# Editing a minibinder against an Actinophytocola DUF5753 domain-containing protein

Target sequence: METGERGLYVDDVAAVLGFLRVPAEIRQDLLDLVRTGDERNWHEIGGDAPISRLLSDLMRFESEAITIHNFEPLLLPGLVQTAEYARAIMRSAAPTWGEHEIEIMVAVRMNRQRVLDQANPPRLSLIIEEMVIRRTMDDPEMMAGQLHHLLAASARRHISVRVLPFDTEAAIAAQGSLIMLDCPDQPTLCYEESRTTAAFLEEEEFIGRARLVWQTLSAAARSEEDSRRLIAELAAKLRSAT

Starting binder: DDDDDDFSDEEIEEILEAIYQWAKDNGLSDEDAEELVEDALELIEFLQEDFKTPESLIELLKLLFSQDPSTIRIIFI

Co-folded model of the target and the binder:
């Protein structure tokens, strides 16, 4: 398969499958899936999507997005994590994984961040709950590195980093992570997850609620300047404590 | 290599054939195996630069496709 300027279309998929000499029976079934997927209504996909589809959809939407709005109440957003931070959270979140599996997933997490360096990067608007940047996970050196990385990201023109003060009621309105992606030629997508399910949602009612939540968070968040100042102060404190 | 980190078409074919066969060996239906191959094809576009050999990317794809969705979703975001 050759990477191009745009995503795959049915004719492009057919050409790749024919070139790869995929048996005709399998090739037709794959083309039918691509055609059906292009016409699928996303609000009917609210259940257990397979991991393969969730990951491929996530990476495609991130690469195509014009704007990404992301509020995180527990973890730093994946697109601005260092490898050391990602490793630490994956050990905690997937305690049955060995080191090999963790390193593979860290590599995927780092790969996703290339969208921020592509020719037309998404505009990334982040709101991060204050306790997230204060939590060292018993590794202040790792967290100092993560905070320096976050500062560097915040200096880039297409990345906005704002901290939500820890004592505001605004986070209650969010009730969890919020991720909205604005992609060309389609409605805004909201990534929704719970303990057992995940989906990309585009139904107008869900998106309308997500926008209201973002407005509430945005009204309560510190400015970019104040946020950067706080992050720098916390990073400096971690270095002086050693 | 610096000039072209993309896999050749032959290497992509190797990966897709391996994923399809792995899916069938694990008892997946033809439809489910076909979905994995479609997802694998799209993932290769994003991931191939970080993997030196088809075998290493095949290993990643098998790991991703075998994981509990609830665990992976937390990690992916």
């Amino acid at each position: 398969m050759e990477t191009g300027e745009r995503g795959l279309y049915v004719d492009d998929v057919a050409a790749v499958l024919g070139f790869l000499r995929v048996p005709a029976e399998i090739r037709q079934d794959l083309l039918d899936l691509v055609r059906t997927g292009d016409e699928r209504n996303w609000h009917e996909i609210g259940g257990d999507a397979p991991i393969s589809r969730l990951l491929s959809d996530l990476m495609r939407f991130e690469s195509e997005a014009i704007t990404i709005h992301n509020f995180e109440p527990l973890l730093l957003p994946g697109l601005v994590q260092t490898a050391e931070y990602a490793r630490a959270i994956m050990r905690s979140a997937a305690p049955t994984w060995g080191e090999h599996e963790i390193e593979i997933m860290v590599a995927v997490r780092m790969n996703r961040q290339r969208v921020l360096d592509q020719a037309n990067p998404p505009r990334l608007s982040l709101i991060i709950e204050e306790m997230v940047i204060r939590r060292t996970m018993d590794d202040p050196e790792m967290m100092a590195g993560q905070l320096h990385h976050l500062l560097a990201a915040s200096a880039r023109r297409h990345i906005s980093v704002r901290v939500l003060p820890f004592d505001t009621e605004a986070a209650i309105a969010a009730q969890g992570s919020l991720i909205m992606l604005d992609c060309p030629d389609q409605p805004t997508l909201c990534y929704e997850e719970s303990r057992t399910t995940a989906a990309f949602l585009e139904e107008e009612e869900f998106i309308g609620r997500a926008r209201l939540v973002w407005q509430t968070l945005s009204a309560a968040a510190r400015s970019e300047e104040d946020s950067r100042r706080l992050i720098a102060e916390l990073a400096a404190k971690l270095r002086s404590a050693t | 290599d610096d000039d072209d980190d993309d896999f050749s078409d032959e290497e992509i074919e190797e990966i897709l054939e391996a994923i399809y066969q792995w899916a069938k060996d694990n008892g997946l239906s033809d439809e489910d195996a076909e979905e994995l191959v479609e997802d694998a094809l799209e993932l290769i576009e994003f991931l191939q630069e970080d993997f030196k050999t088809p075998e290493s990317l095949i290993e990643l794809l098998k790991l991703l496709f075998s994981q509990d969705p609830s665990t992976i979703r937390i990690i992916f975001i």

All structures and outcomes here were computed rather than measured, so they may not reflect real binding.

## Mutant 1: L63F, P69Q and I77Q

Together, L63F, P69Q and I77Q amounted to a predicted upgrade to binding. In the binder's third helix, F63 reached target W97 in place of I104. Loop residue 69 moved from target I51 to T196, and terminal residue 77 left target I179 and Y191 for L75. No edit could be credited alone, and all three entered the parent, the best design so far.

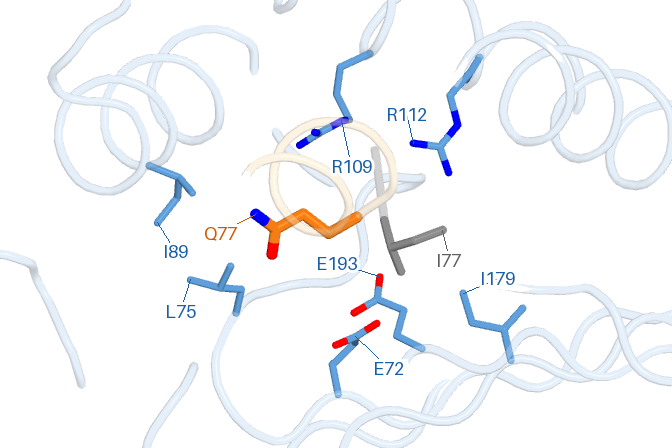
I77Q near target L75, R112 and I179, with the old side chain gray, the new one orange and target residues blue. In every panel, a dashed line is a polar contact in that particular model; only those that persist from model to model count as bonds in the text.

## Mutant 2: F46V

When modeled, F46V appeared to impair binding. In the binder's second helix, F46 had lain against target M59, R60 and S63, with a backbone hydrogen bond to N111. Valine touched target S56 but lost S63 and that bond, probably being too small to span the patch. F46 stayed.

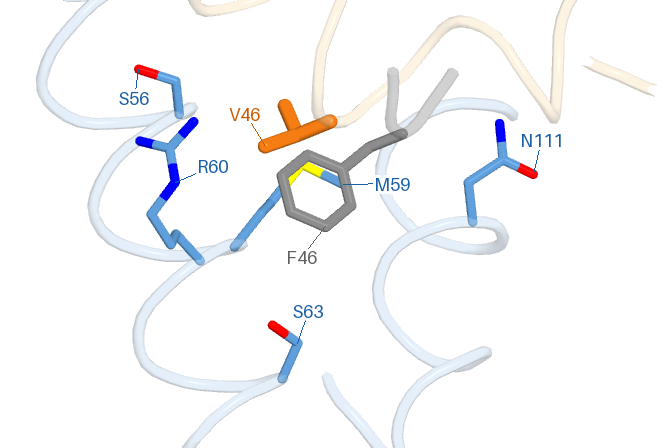
F46V with target M59, R60, S63 and N111.

## Mutant 3: F76L

Predicted binding by the F76L mutant far surpassed the parent's. In the binder's fourth helix, leucine kept the ring's packing against target I51, L54, L55, L58 and Y191, while the backbone hydrogen bond to target R112 passed to binder Q77. A smaller, flexible side chain may have fitted this hydrophobic pocket more comfortably. F76L was carried forward.

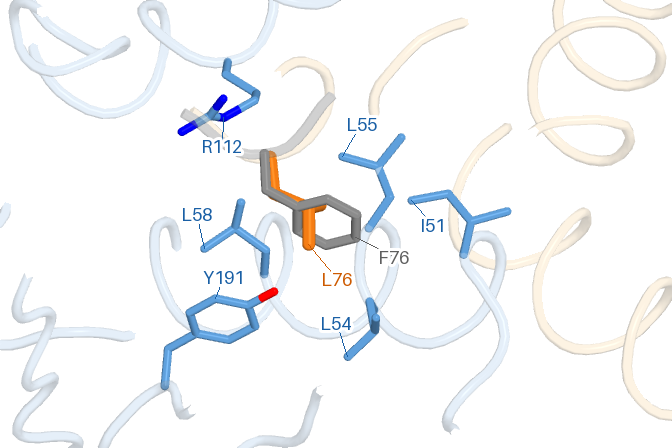
F76L among target I51, L54, L55, L58 and Y191.

## Mutant 4: E13F, E35F and F46L

Under E13F, E35F and F46L, modeled binding was much worse. F13, in the binder's first helix, met target F19, while position 35 still only grazed target L33 and R53. Binder L46 lost target R60, S63 and N111. That echoed F46V, although the blame could not be isolated. None was kept.

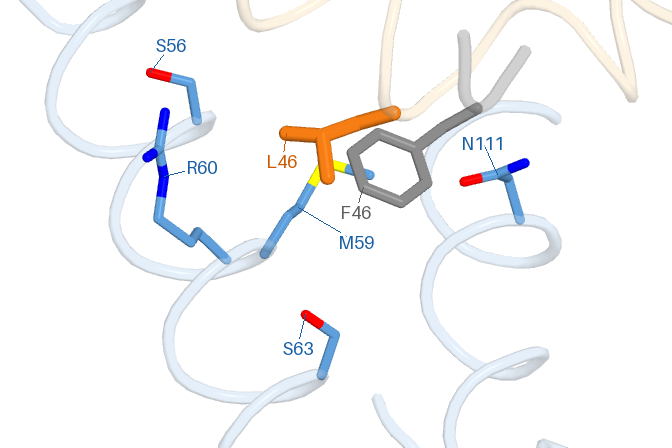
F46L with target S56, M59, R60 and S63.

## Mutant 5: L76Y

With L76Y, the binder was predicted to hold the target far more loosely. Tyrosine left target I51, L54 and L55 and lay toward R112 and I179. Since leucine had also beaten phenylalanine, the pocket seemed to disfavor aromatic bulk, with the hydroxyl perhaps an added burden. L76 stayed.

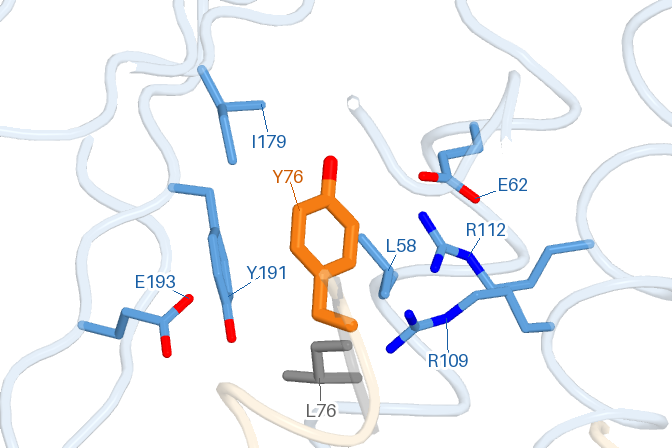
L76Y with target L58, R112, I179 and Y191.

## Mutant 6: D9P, E17K and F65N

Predicted affinity for the D9P, E17K and F65N mutant fell sharply. Binder positions 9 and 17 lost their hold on target F19 and P23, respectively. In the third helix, N65 hydrogen-bonded to target S52 where phenylalanine had packed, and the binder shifted. Proline can disrupt a helix, but any of these edits might have been responsible. All were dropped.

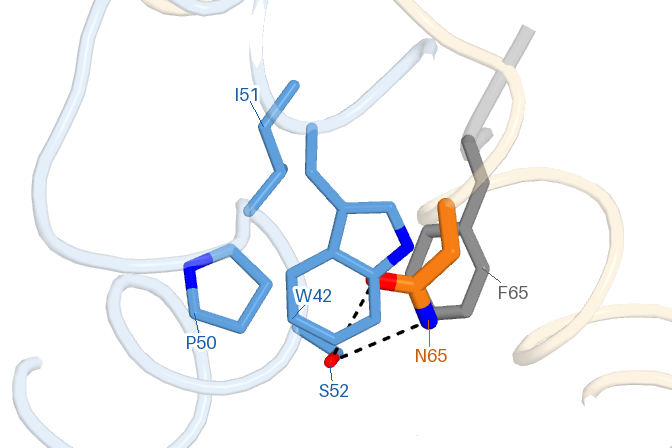
F65N near target I51 and S52.

## Mutant 7: D39Y, F65V and I75S

D39Y, F65V and I75S added up to a large predicted downgrade. Binder D39 had hydrogen-bonded to target S52 and formed a salt bridge with R53. Binder F65 had rested on target S52, and binder I75 on target I51, W97 and M105. The mutant could not be placed reliably, leaving the polar and hydrophobic losses inseparable. The parent stood.

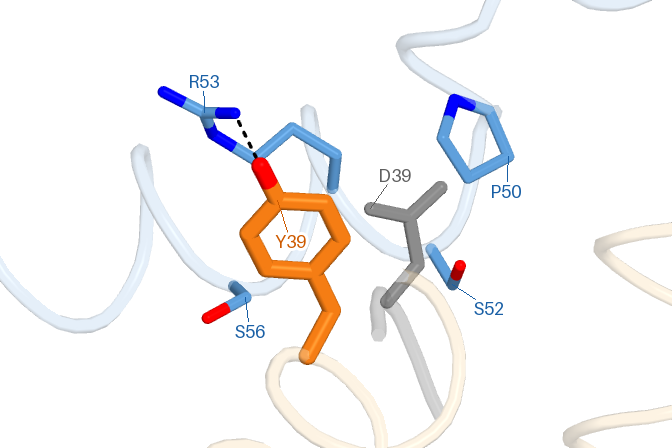
D39Y near target S52, R53 and S56.

## Mutant 8: L64R

In the model, L64R appeared to impair binding severely. L64, in the binder's third helix, had packed against target L55, and with arginine no dependable binding arrangement emerged. Burying a long, charged side chain there was probably too costly. Leucine was retained.

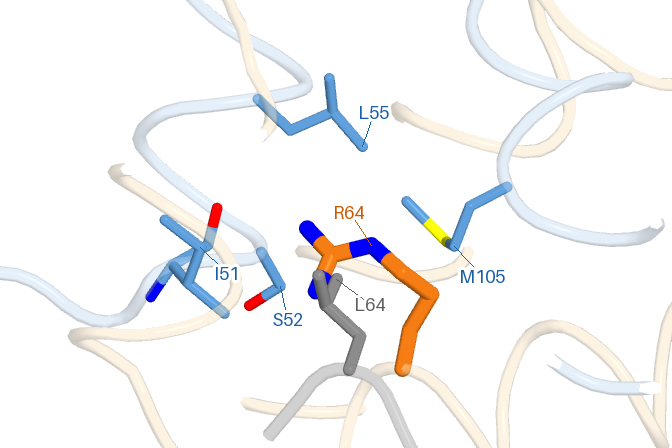
L64R near target I51, L55 and M105.

## Mutant 9: Q67V

Computed binding by the Q67V mutant trailed far behind the parent's. Binder loop residue Q67 had both packed against and hydrogen-bonded to target W97. Valine, shorter and with no polar side-chain atoms, touched target I51 instead, apparently a poor exchange. Q67 stayed.

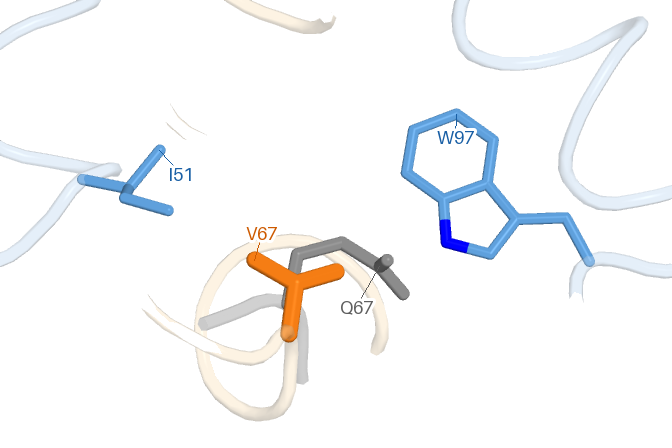
Q67V with target I51 and W97.

## Mutant 10: E38S

Under E38S, predicted binding was essentially unaffected. The binder's second helix lost a salt bridge to target R53, and serine only brushed target L33. The bridge may have been dispensable because binder D39 also paired with that arginine. The edit was not adopted.

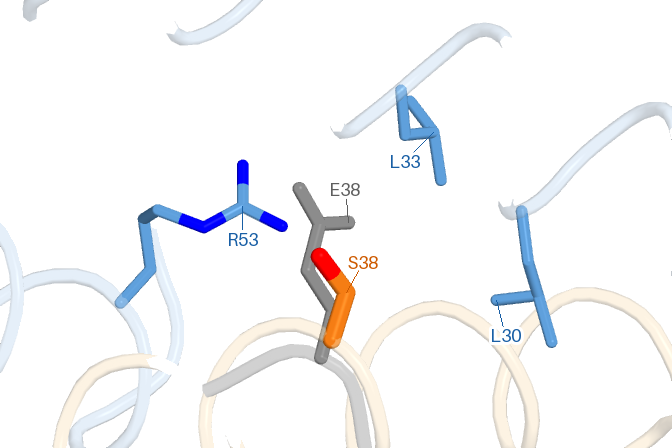
E38S near target L30, L33 and R53.

## Mutant 11: E49Y

With E49Y, the binder was expected to grip the target more loosely. Late in its second helix, a salt bridge to target R114 gave way to tyrosine packing against the same residue. The arginine seemed better served by an opposite charge, so E49 remained.

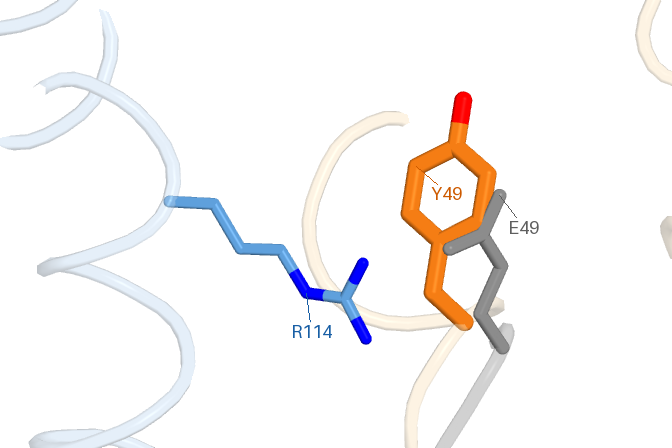
E49Y beside target R114.

## Mutant 12: E42V

Predicted affinity for the E42V mutant went up. In the binder's second helix, E42 had formed a salt bridge with target R60 but also sat near the like-charged target D57. Valine gave up both and kept the packing on target S56, while binder F51 gained target A107 and V108. Less repulsion and the added packing may have outweighed the lost bridge. E42V joined the parent.

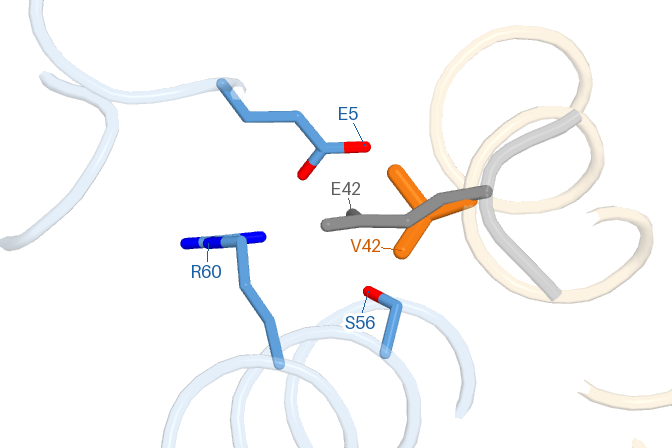
E42V with target S56 and R60.

## Mutant 13: R73L

R73L was a major downgrade to predicted binding. In the binder's fourth helix, leucine touched target E193 as arginine had, but the binder shifted and its L76 lost target I51. The local contact did not explain the drop, though a positive charge plausibly suited this acidic neighbor. R73 stayed.

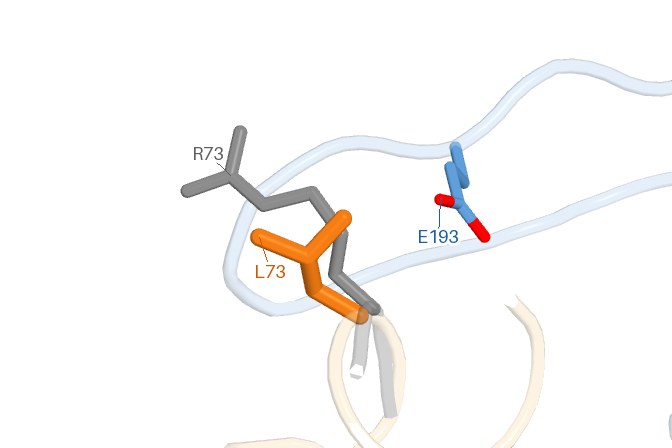
R73L beside target E193.

## Mutant 14: E45K

As modeled, E45K appeared to leave binding about the same. Neither side chain at this position in the binder's second helix touched the target consistently, which probably explained why reversing the charge mattered so little. The parent was unchanged.

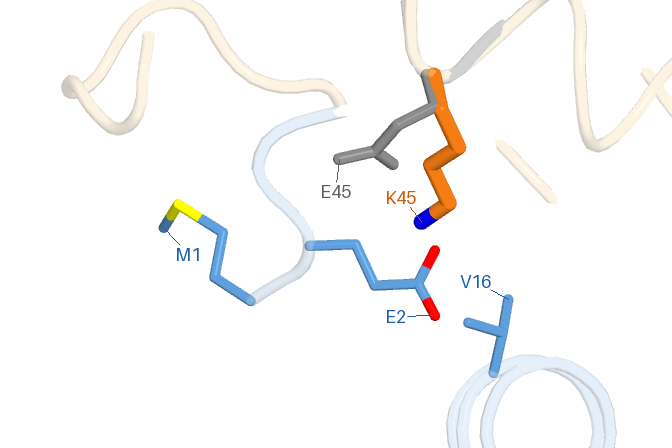
E45K with target M1, E2 and V16.

## Mutant 15: E34Q

Predicted binding by the E34Q mutant resembled the parent's. Glutamine removed a like-charge pairing between the binder's second helix and target D29, but also lost the contact with it. The two effects may have canceled, and E34 was kept.

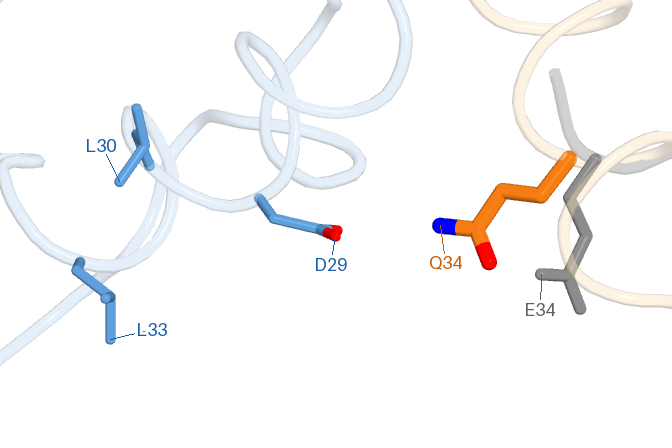
E34Q near target D29, L30 and L33.

## The final design

The best design was mutant 12, carrying E42V, L63F, P69Q, F76L and I77Q. It was predicted to bind far better than the starting binder, with a confidently modeled interface.

Final binder: DDDDDDFSDEEIEEILEAIYQWAKDNGLSDEDAEELVEDALVLIEFLQEDFKTPESLIELLKFLFSQDQSTIRIILQ

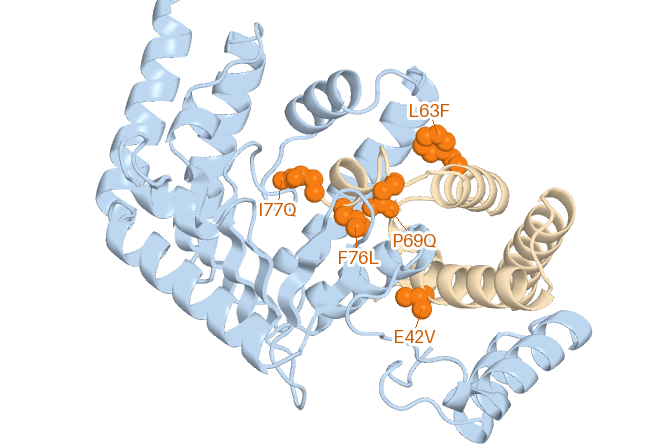
The final complex, with the target pale blue, the binder pale orange and side chains differing from the start as orange spheres.

## What this target wants

The predictions favored hydrophobic side chains of the right size. At binder position 76, leucine suited the pocket of target I51, L54, L55, L58 and Y191 better than either aromatic tried. Binder 46 preferred phenylalanine across target M59, R60 and S63, and binder 64 preferred leucine to arginine against target L55.

Among polar binder residues, the predictions favored Q67 at target W97, E49 at target R114 and R73 beside target E193; hydrophobic replacements fared worse at each. At binder 42, near target D57, valine beat glutamate despite a lost salt bridge, while positions 34, 38 and 45 tolerated the edits tried. Binder D39, F63, F65 and I75 also lined the interface, but were never tested singly.

The modeled changes to avoid were aromatic bulk at binder 76, a small side chain at 46, positive charge at 64, and trading those favored polar partners for hydrophobic contact alone.